# Reshaping a nanobody against a DUF2513 domain-containing protein

The target, a DUF2513 domain-containing protein: MELKYELIRQVLLVVESKKDLRNFLDLEDIYVDIDSDRYSKDDVAYTLLKSRDAGLIDAQPIKGTELSSFMIGHLTFTGHEFLNSVADDTVWEETKSKASKLKSVTLPVLQQLAVSIMNKQLGLE

The starting nanobody, numbered sequentially along its chain: EVQLVESGGGLVQAGGSLRLSCVASGIDIDNRRMAWYRQPPGNERDWVATIFKRLKTYADSVKGRFTVSRDNAKNTLYLQMNSLEPEDTATYYCWDNRNKIWGQGTLVTVSS

The two are predicted to dock like this:
Amino acid sequence: MELKYELIRQVLLVVESKKDLRNFLDLEDIYVDIDSDRYSKDDVAYTLLKSRDAGLIDAQPIKGTELSSFMIGHLTFTGHEFLNSVADDTVWEETKSKASKLKSVTLPVLQQLAVSIMNKQLGLE
Amino acid sequence: EVQLVESGGGLVQAGGSLRLSCVASGIDIDNRRMAWYRQPPGNERDWVATIFKRLKTYADSVKGRFTVSRDNAKNTLYLQMNSLEPEDTATYYCWDNRNKIWGQGTLVTVSS
Repeated sequence: MELKYELIRQVLLVVESKKDLRNFLDLEDIYVDIDSDRYSKDDVAYTLLKSRDAGLIDAQPIKGTELSSFMIGHLTFTGHEFLNSVADDTVWEETKSKASKLKSVTLPVLQQLAVSIMNKQLGLE
Repeated sequence: EVQLVESGGGLVQAGGSLRLSCVASGIDIDNRRMAWYRQPPGNERDWVATIFKRLKTYADSVKGRFTVSRDNAKNTLYLQMNSLEPEDTATYYCWDNRNKIWGQGTLVTVSS
């Protein structure tokens, strides 16, 4: 199953917008607010797993159930930094353009690339 | 009951600008994934732009010319259309992703 870059941005934004301090989210809470005509629940689940593995969100799959079951917590500090960078469409389009020129780009590499592009646009390089 | 009402369409010369509005009732657009679609005469509806919170995305054909925005106090979604081309002639529809609801549409005609 491939990691879908556009879905990363959508999933993180939904988590940021819906997560409060007291309540966990589940997969359905995310799925109802993404582009469900283009992405399946399995796409969202995979994106959540990879985002967790990259340290962008606190999320735990629920053992003994189908893959579509999660306990979803907050964005991490790193997750907020990534989302803030790629919420700017100019940064995001350049990030995707540079990533598409590589054979394989992991989510941590994509994250570092997005931050680098944002720093360049702010004149820090 | 959810209702979306588009306005602001009309006849405009190529190179001109229009601003479309979509007034929503029965929902709070601040917490919704909202979109603009268009249907050229005799064709299928095509996606134009989407907004959710601070995230805005555009179809390649309108990127750089169109801007989607919203005014939460007025519960209104906007589409600013600049540098209009005859190919932009269509009925424009507002879309609420969660409820799968369309507005009635507003016609934009771009003359050469």

All structures and binding effects here are computed, not measured.

## Trial 1: F52I/R54S

In the binder's CDR2 loop, F52 rests against target L13 and V14. Binder R54 forms a salt bridge with target E16, hydrogen-bonds to N84 and touches A87. What happens with the smaller isoleucine and serine?

Result: Computed binding goes down relative to the starting design, and no reliable binding position emerges. Either the lost ring or the lost charge could be responsible.

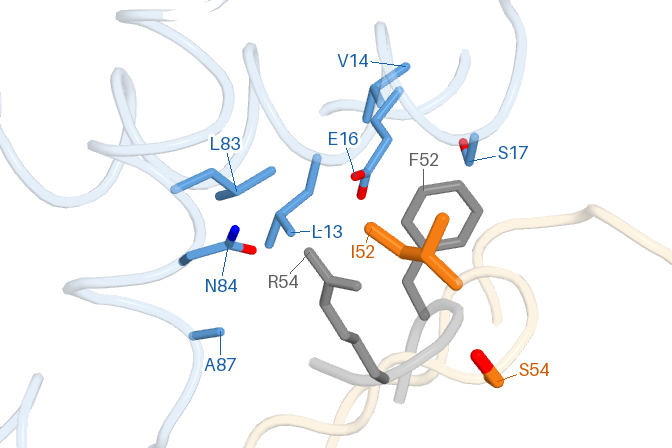
F52I/R54S near target L13, V14, E16 and N84, with old side chains gray, new ones orange and target residues blue. Throughout, dashed lines are the polar contacts of just the one model drawn; the description keeps to bonds found in a majority of the models.

## Trial 2: R54K

Lysine keeps the positive charge with which binder R54 meets target E16. Can it stand in for arginine?

Result: The replacement is computed to be unfavorable, leaving the binder's placement uncertain. Charge alone seems insufficient, perhaps because arginine's longer side chain and branched tip can reach target E16 and N84 together.

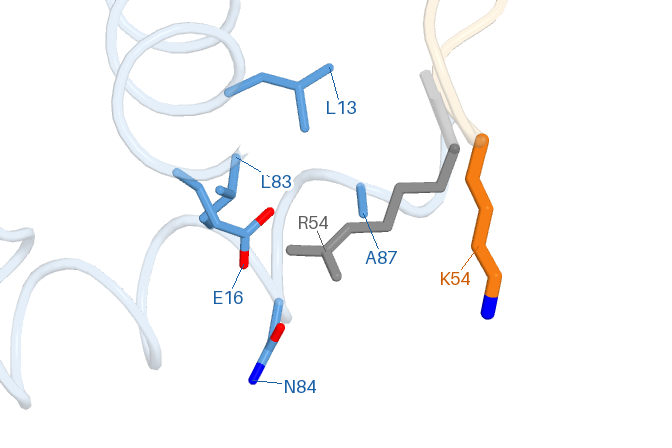
R54K beside target E16, N84 and A87.

## Trial 3: N97P

In CDR3, binder N97 hydrogen-bonds to the backbone of I34, in a target loop. How does proline fare here?

Result: It is inferior to the start by the score, with no dependable model of the complex. Proline cannot donate a hydrogen bond and restricts the backbone, and either property may matter.

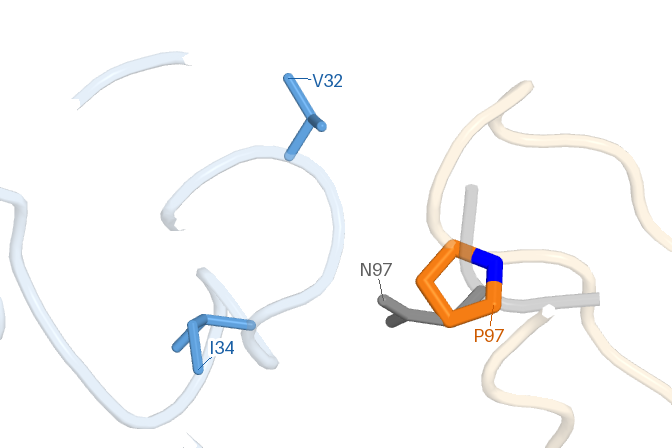
N97P beside target V32 and I34.

## Trial 4: R54K/N97F

Lysine replaces the arginine facing target E16, while phenylalanine replaces the asparagine bonded to target I34. What does the combination do?

Result: Computed binding falls, and the binder cannot be placed with confidence. R54K is unfavorable alone, so the phenylalanine's own effect is unknown.

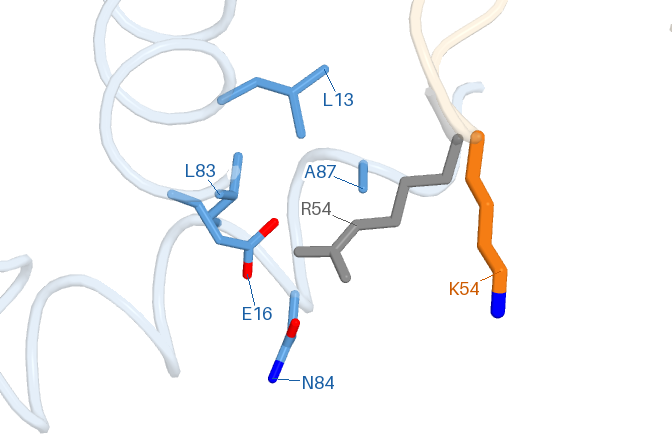
R54K laid onto the earlier design's pose, near target E16, N84 and A87.

## Trial 5: F52S/N97V

Serine replaces the ring covering target L13 and V14, and valine puts a nonpolar group by target I34. Does redistributing the hydrophobic surface help?

Result: The pair is computed to be unfavorable and yields no clear binding mode. Uncovering the target's hydrophobic patch is a plausible cause, though neither replacement is tested alone.

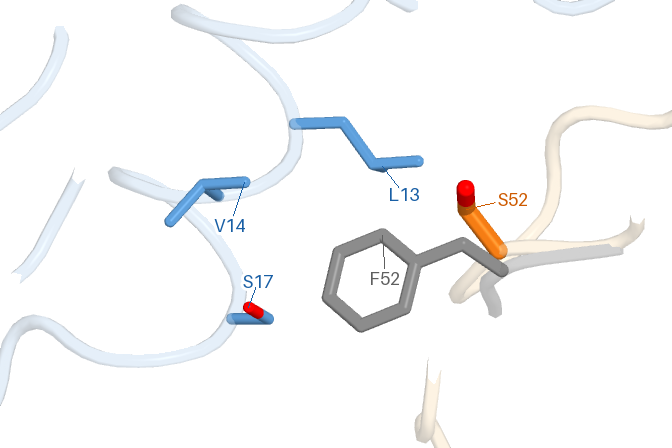
F52S laid onto the earlier design's pose, near target L13, V14 and S17.

## Trial 6: R33N

Binder R33, in CDR1, lies against target I34 and D35 without forming a salt bridge. What does a short, neutral asparagine do?

Result: The modelled interface improves, making this the best design so far. Binder N33 hydrogen-bonds to target D35 and the backbone of target D33, suggesting that a compact amide fits this loop better. Elsewhere, binder Y37 bonds to target D37 and binder L55 reaches target Q10, although binder K63 nears the similarly charged target K96.

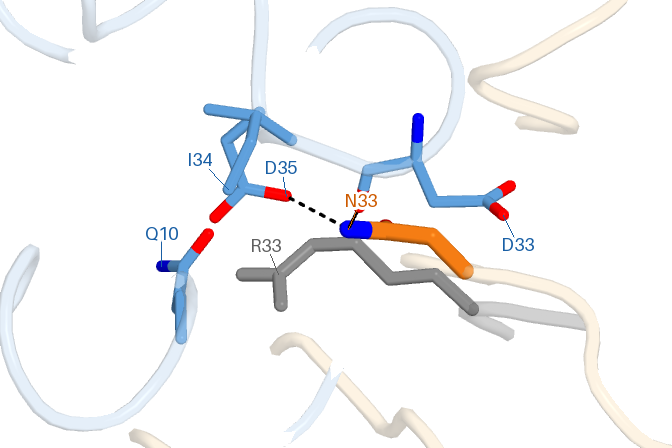
R33N among target Q10, D33, I34 and D35.

## Trial 7: K53E/L55F

With R33N carried forward, binder K53 touches target L13, and binder L55 sits against R9, Q10 and L13 on the same target helix. How does CDR2 take a reversed charge and an added ring?

Result: Computed binding drops sharply, with no trustworthy placement. Glutamate may be repelled by target E16, or phenylalanine may crowd the helix.

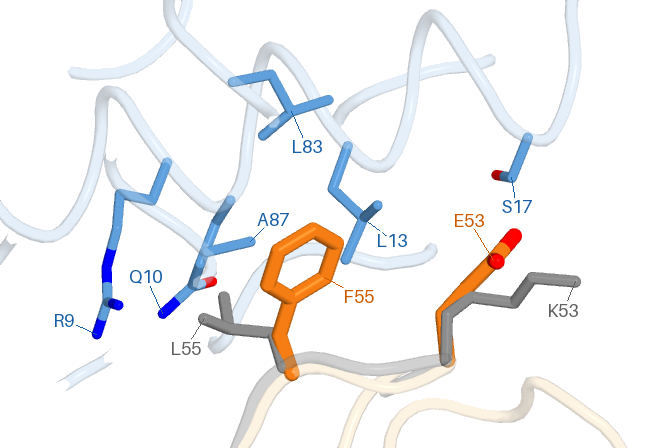
K53E/L55F laid onto the earlier design's pose, near target R9, Q10, L13 and S17.

## Trial 8: L55G/K100S

Glycine removes the leucine side chain facing target R9, Q10 and L13. Serine shortens CDR3's K100, which hydrogen-bonds to target S36. What comes of trimming both?

Result: The variant is inferior by the score, and its docking is unresolved. Lost hydrophobic contact and a floppier CDR2 could explain this, as could losing the lysine's bond.

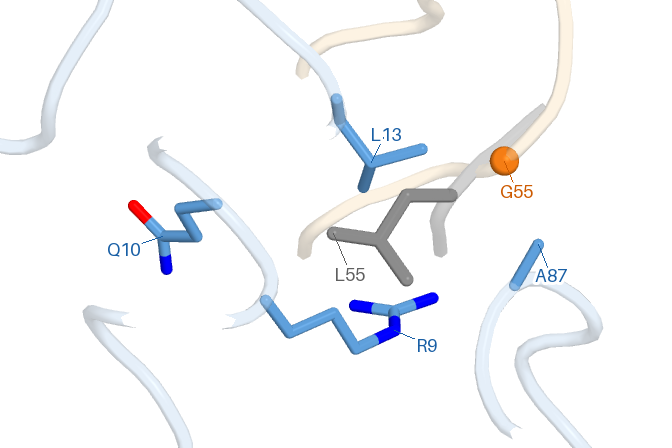
L55G beside target R9, Q10, L13 and A87.

## Trial 9: L55V/T57D

Valine shortens binder L55, against target R9, Q10 and L13, but keeps it hydrophobic. Aspartate adds a charge at CDR2's T57, which only grazes target E6, R9 and R38. How does the interface respond?

Result: Computed binding goes up greatly, and both replacements join the best design so far. Binder V55 nestles against target R9, L13 and A87. Binder D57 forms a salt bridge with target R38, despite lying against the negative E6.

The backbone of binder K56 gains a hydrogen bond to target R9, and binder Y37 switches its bond from target D37 to D35. Binder N33 and N97 lose bonds to target D35 and the S36 backbone, respectively. The salt bridge and a closer CDR2 fit probably outweigh these losses, but the credit cannot be divided.

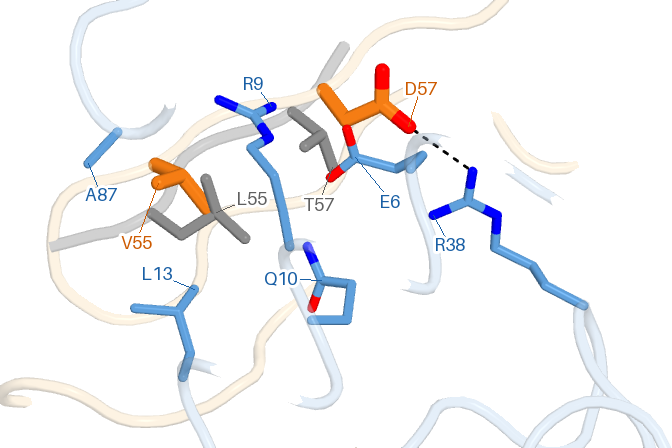
L55V/T57D among target E6, R9, L13, R38 and A87.

## Trial 10: R54K/D57L

Binder R54 and D57 now pair with target E16 and R38, respectively. What if they become lysine and leucine?

Result: The change is computed to be strongly unfavorable, and no convincing complex forms. Leucine cannot make the salt bridge, which likely compounds the cost of R54K.

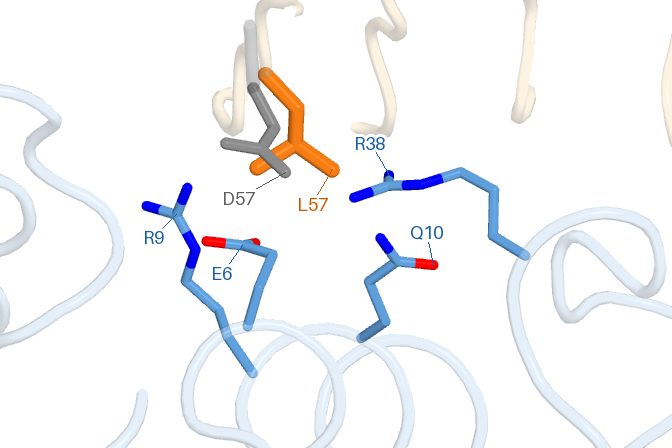
D57L beside target E6, R9 and R38.

## Trial 11: V55Y/N97L

Binder V55 touches target R9, L13 and A87. Binder N97 now bonds to the backbone of target V32, D33 and I34 and touches D35. Do the larger tyrosine and leucine suit these sites?

Result: The modelled interface deteriorates markedly. Tyrosine additionally reaches target L83 and V86, while leucine keeps only the contact with target D35. Binder R54 loses its salt bridge to target E16, which binder K53 takes up as it leaves target L13. The bulky ring may displace CDR2, though CDR3's lost bonds could matter as much.

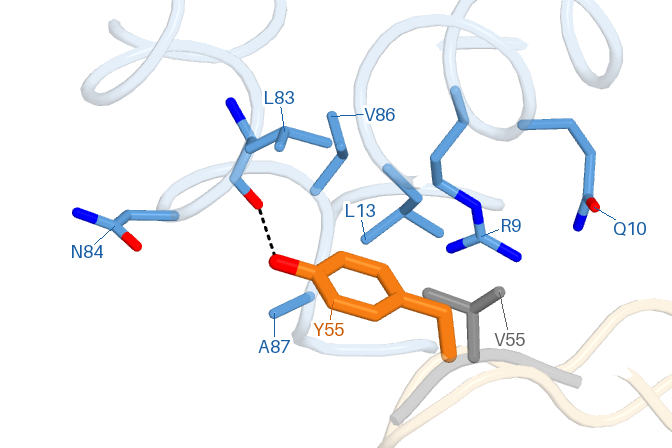
V55Y among target R9, L13, L83, V86 and A87.

## Trial 12: K53I/D57A

Binder K53 lies along target L13 and S17, and binder D57 pairs with target R38 beside E6. What if both become nonpolar?

Result: By the score this is far inferior, and the binder's position is uncertain. Alanine removes any repulsion from target E6, but losing the salt bridge may cost more. Isoleucine's share is unknown.

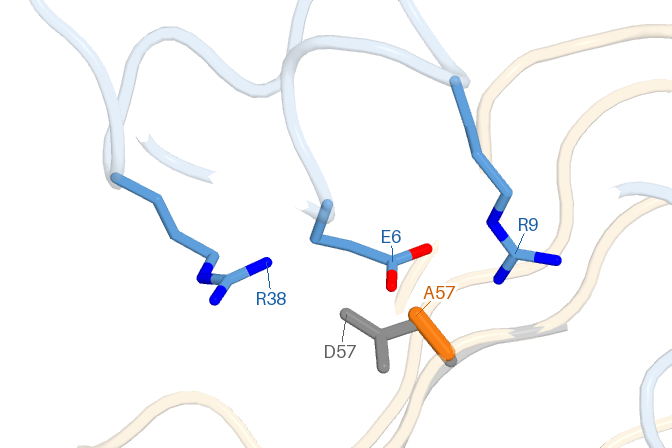
D57A beside target E6, R9 and R38.

## Trial 13: K56T

Binder K56, in CDR2, hydrogen-bonds to target R9 through its own backbone. Does its side chain matter?

Result: Computed binding is about unchanged, so K56 stays. Threonine preserves the backbone bond, which probably explains the tolerance. Its added hydrogen bond to target D89 brings no clear benefit.

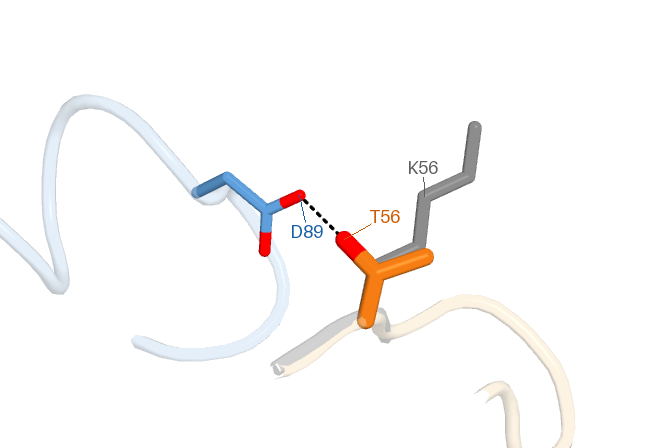
K56T beside target D89.

## Trial 14: N33H/K100H

Binder N33 bonds to the backbone of target D33, and binder K100 to target S36. Can histidine fill both roles?

Result: The modelled interface deteriorates substantially. Binder H33 keeps its bond, but H100 only brushes target S36, and binder N97 loses its bond to the target D33 backbone. The rings may disturb the fit along this loop, though such modest contact changes do not fully explain the drop.

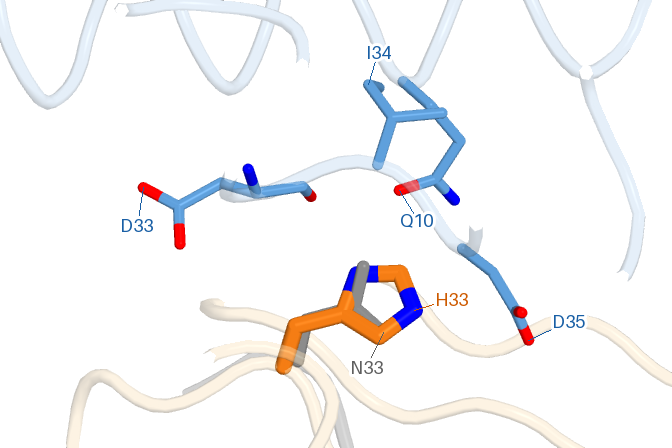
N33H among target Q10, D33, I34 and D35.

## Trial 15: F52Y/N97K

Tyrosine adds a hydroxyl to the ring on target L13 and V14. Lysine replaces the asparagine bonded along the backbone of target V32 to I34. Is the added polarity useful?

Result: Computed binding goes down steeply, with no settled binding mode. Burying a hydroxyl may be costly, and lysine is unlikely to reproduce asparagine's bonding geometry.

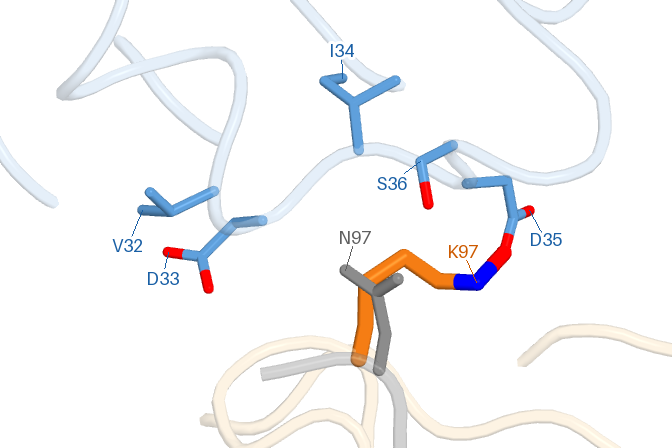
N97K along target V32, D33, I34, D35 and S36.

## Trial 16: N97V/R98H

Binder N97 holds the target loop's backbone, while its CDR3 neighbor R98 forms a salt bridge with target D33 close to the positive target K18. What do valine and histidine offer?

Result: The pair is computed to be favorable and gives a new best design so far. Binder V97 lies against target D33, I34 and D35. Binder H98 touches target V32 and D33, hydrogen-bonding to the latter. Binder N33 also gains a bond to target Q10, and binder K53 a salt bridge with target E16.

Close packing and less repulsion from target K18 may compensate for the lost polar contacts. N97V also appears in the unfavorable trial 5, so either F52S is the problem there or valine depends on its surroundings.

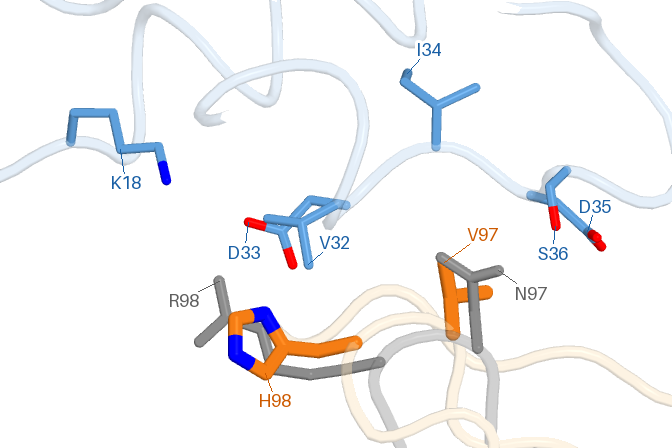
N97V/R98H near target K18, V32, D33, I34 and D35.

## Trial 17: R54M

Binder R54 still contacts target E16, N84 and A87, but now shares E16 with binder K53. Can a long, uncharged methionine serve instead?

Result: The modelled interface deteriorates. Methionine finds no lasting contact with the target, and binder K53 loses a hydrogen bond to target S17. The site appears to need arginine's charged, hydrogen-bonding tip.

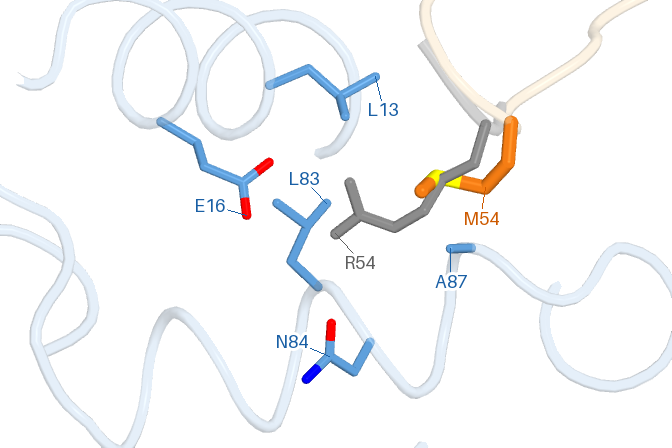
R54M beside target E16, N84 and A87.

## What this target wants from a binder

The best design overall comes from trial 16 and carries R33N/L55V/T57D/N97V/R98H. It is far superior to the start by the score, with a confidently predicted interface.

Its sequence: EVQLVESGGGLVQAGGSLRLSCVASGIDIDNRNMAWYRQPPGNERDWVATIFKRVKDYADSVKGRFTVSRDNAKNTLYLQMNSLEPEDTATYYCWDVHNKIWGQGTLVTVSS

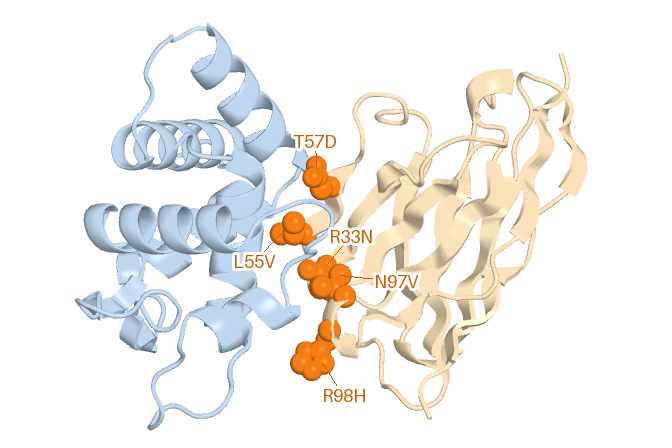
The whole final complex, with the target pale blue, the binder pale orange and side chains that differ from the start as orange spheres.

The predictions favor a CDR2 that combines hydrophobic contact around target L13 with complementary charges nearby. Phenylalanine at binder position 52 and a compact valine at 55 supply the hydrophobic contact. Binder R54 and K53 pair with target E16, and binder D57 with target R38. The evidence is clearest for R54, where lysine and methionine each lower computed binding on their own. Binder position 56 works through its backbone and accepts lysine or threonine.

Along the target's acidic loop, the predictions favor shorter side chains over the original arginines: asparagine at binder position 33, and histidine at 98 together with valine at 97. Binder K100 and framework Y37 add hydrogen bonds in this region.

They disfavor replacing binder R54 or putting proline at 97. Less certainly, because these replacements come only in pairs, they also disfavor altering binder F52, K53 or K100, putting histidine at 33, using glycine or an aromatic ring at 55, and removing the charge at 57.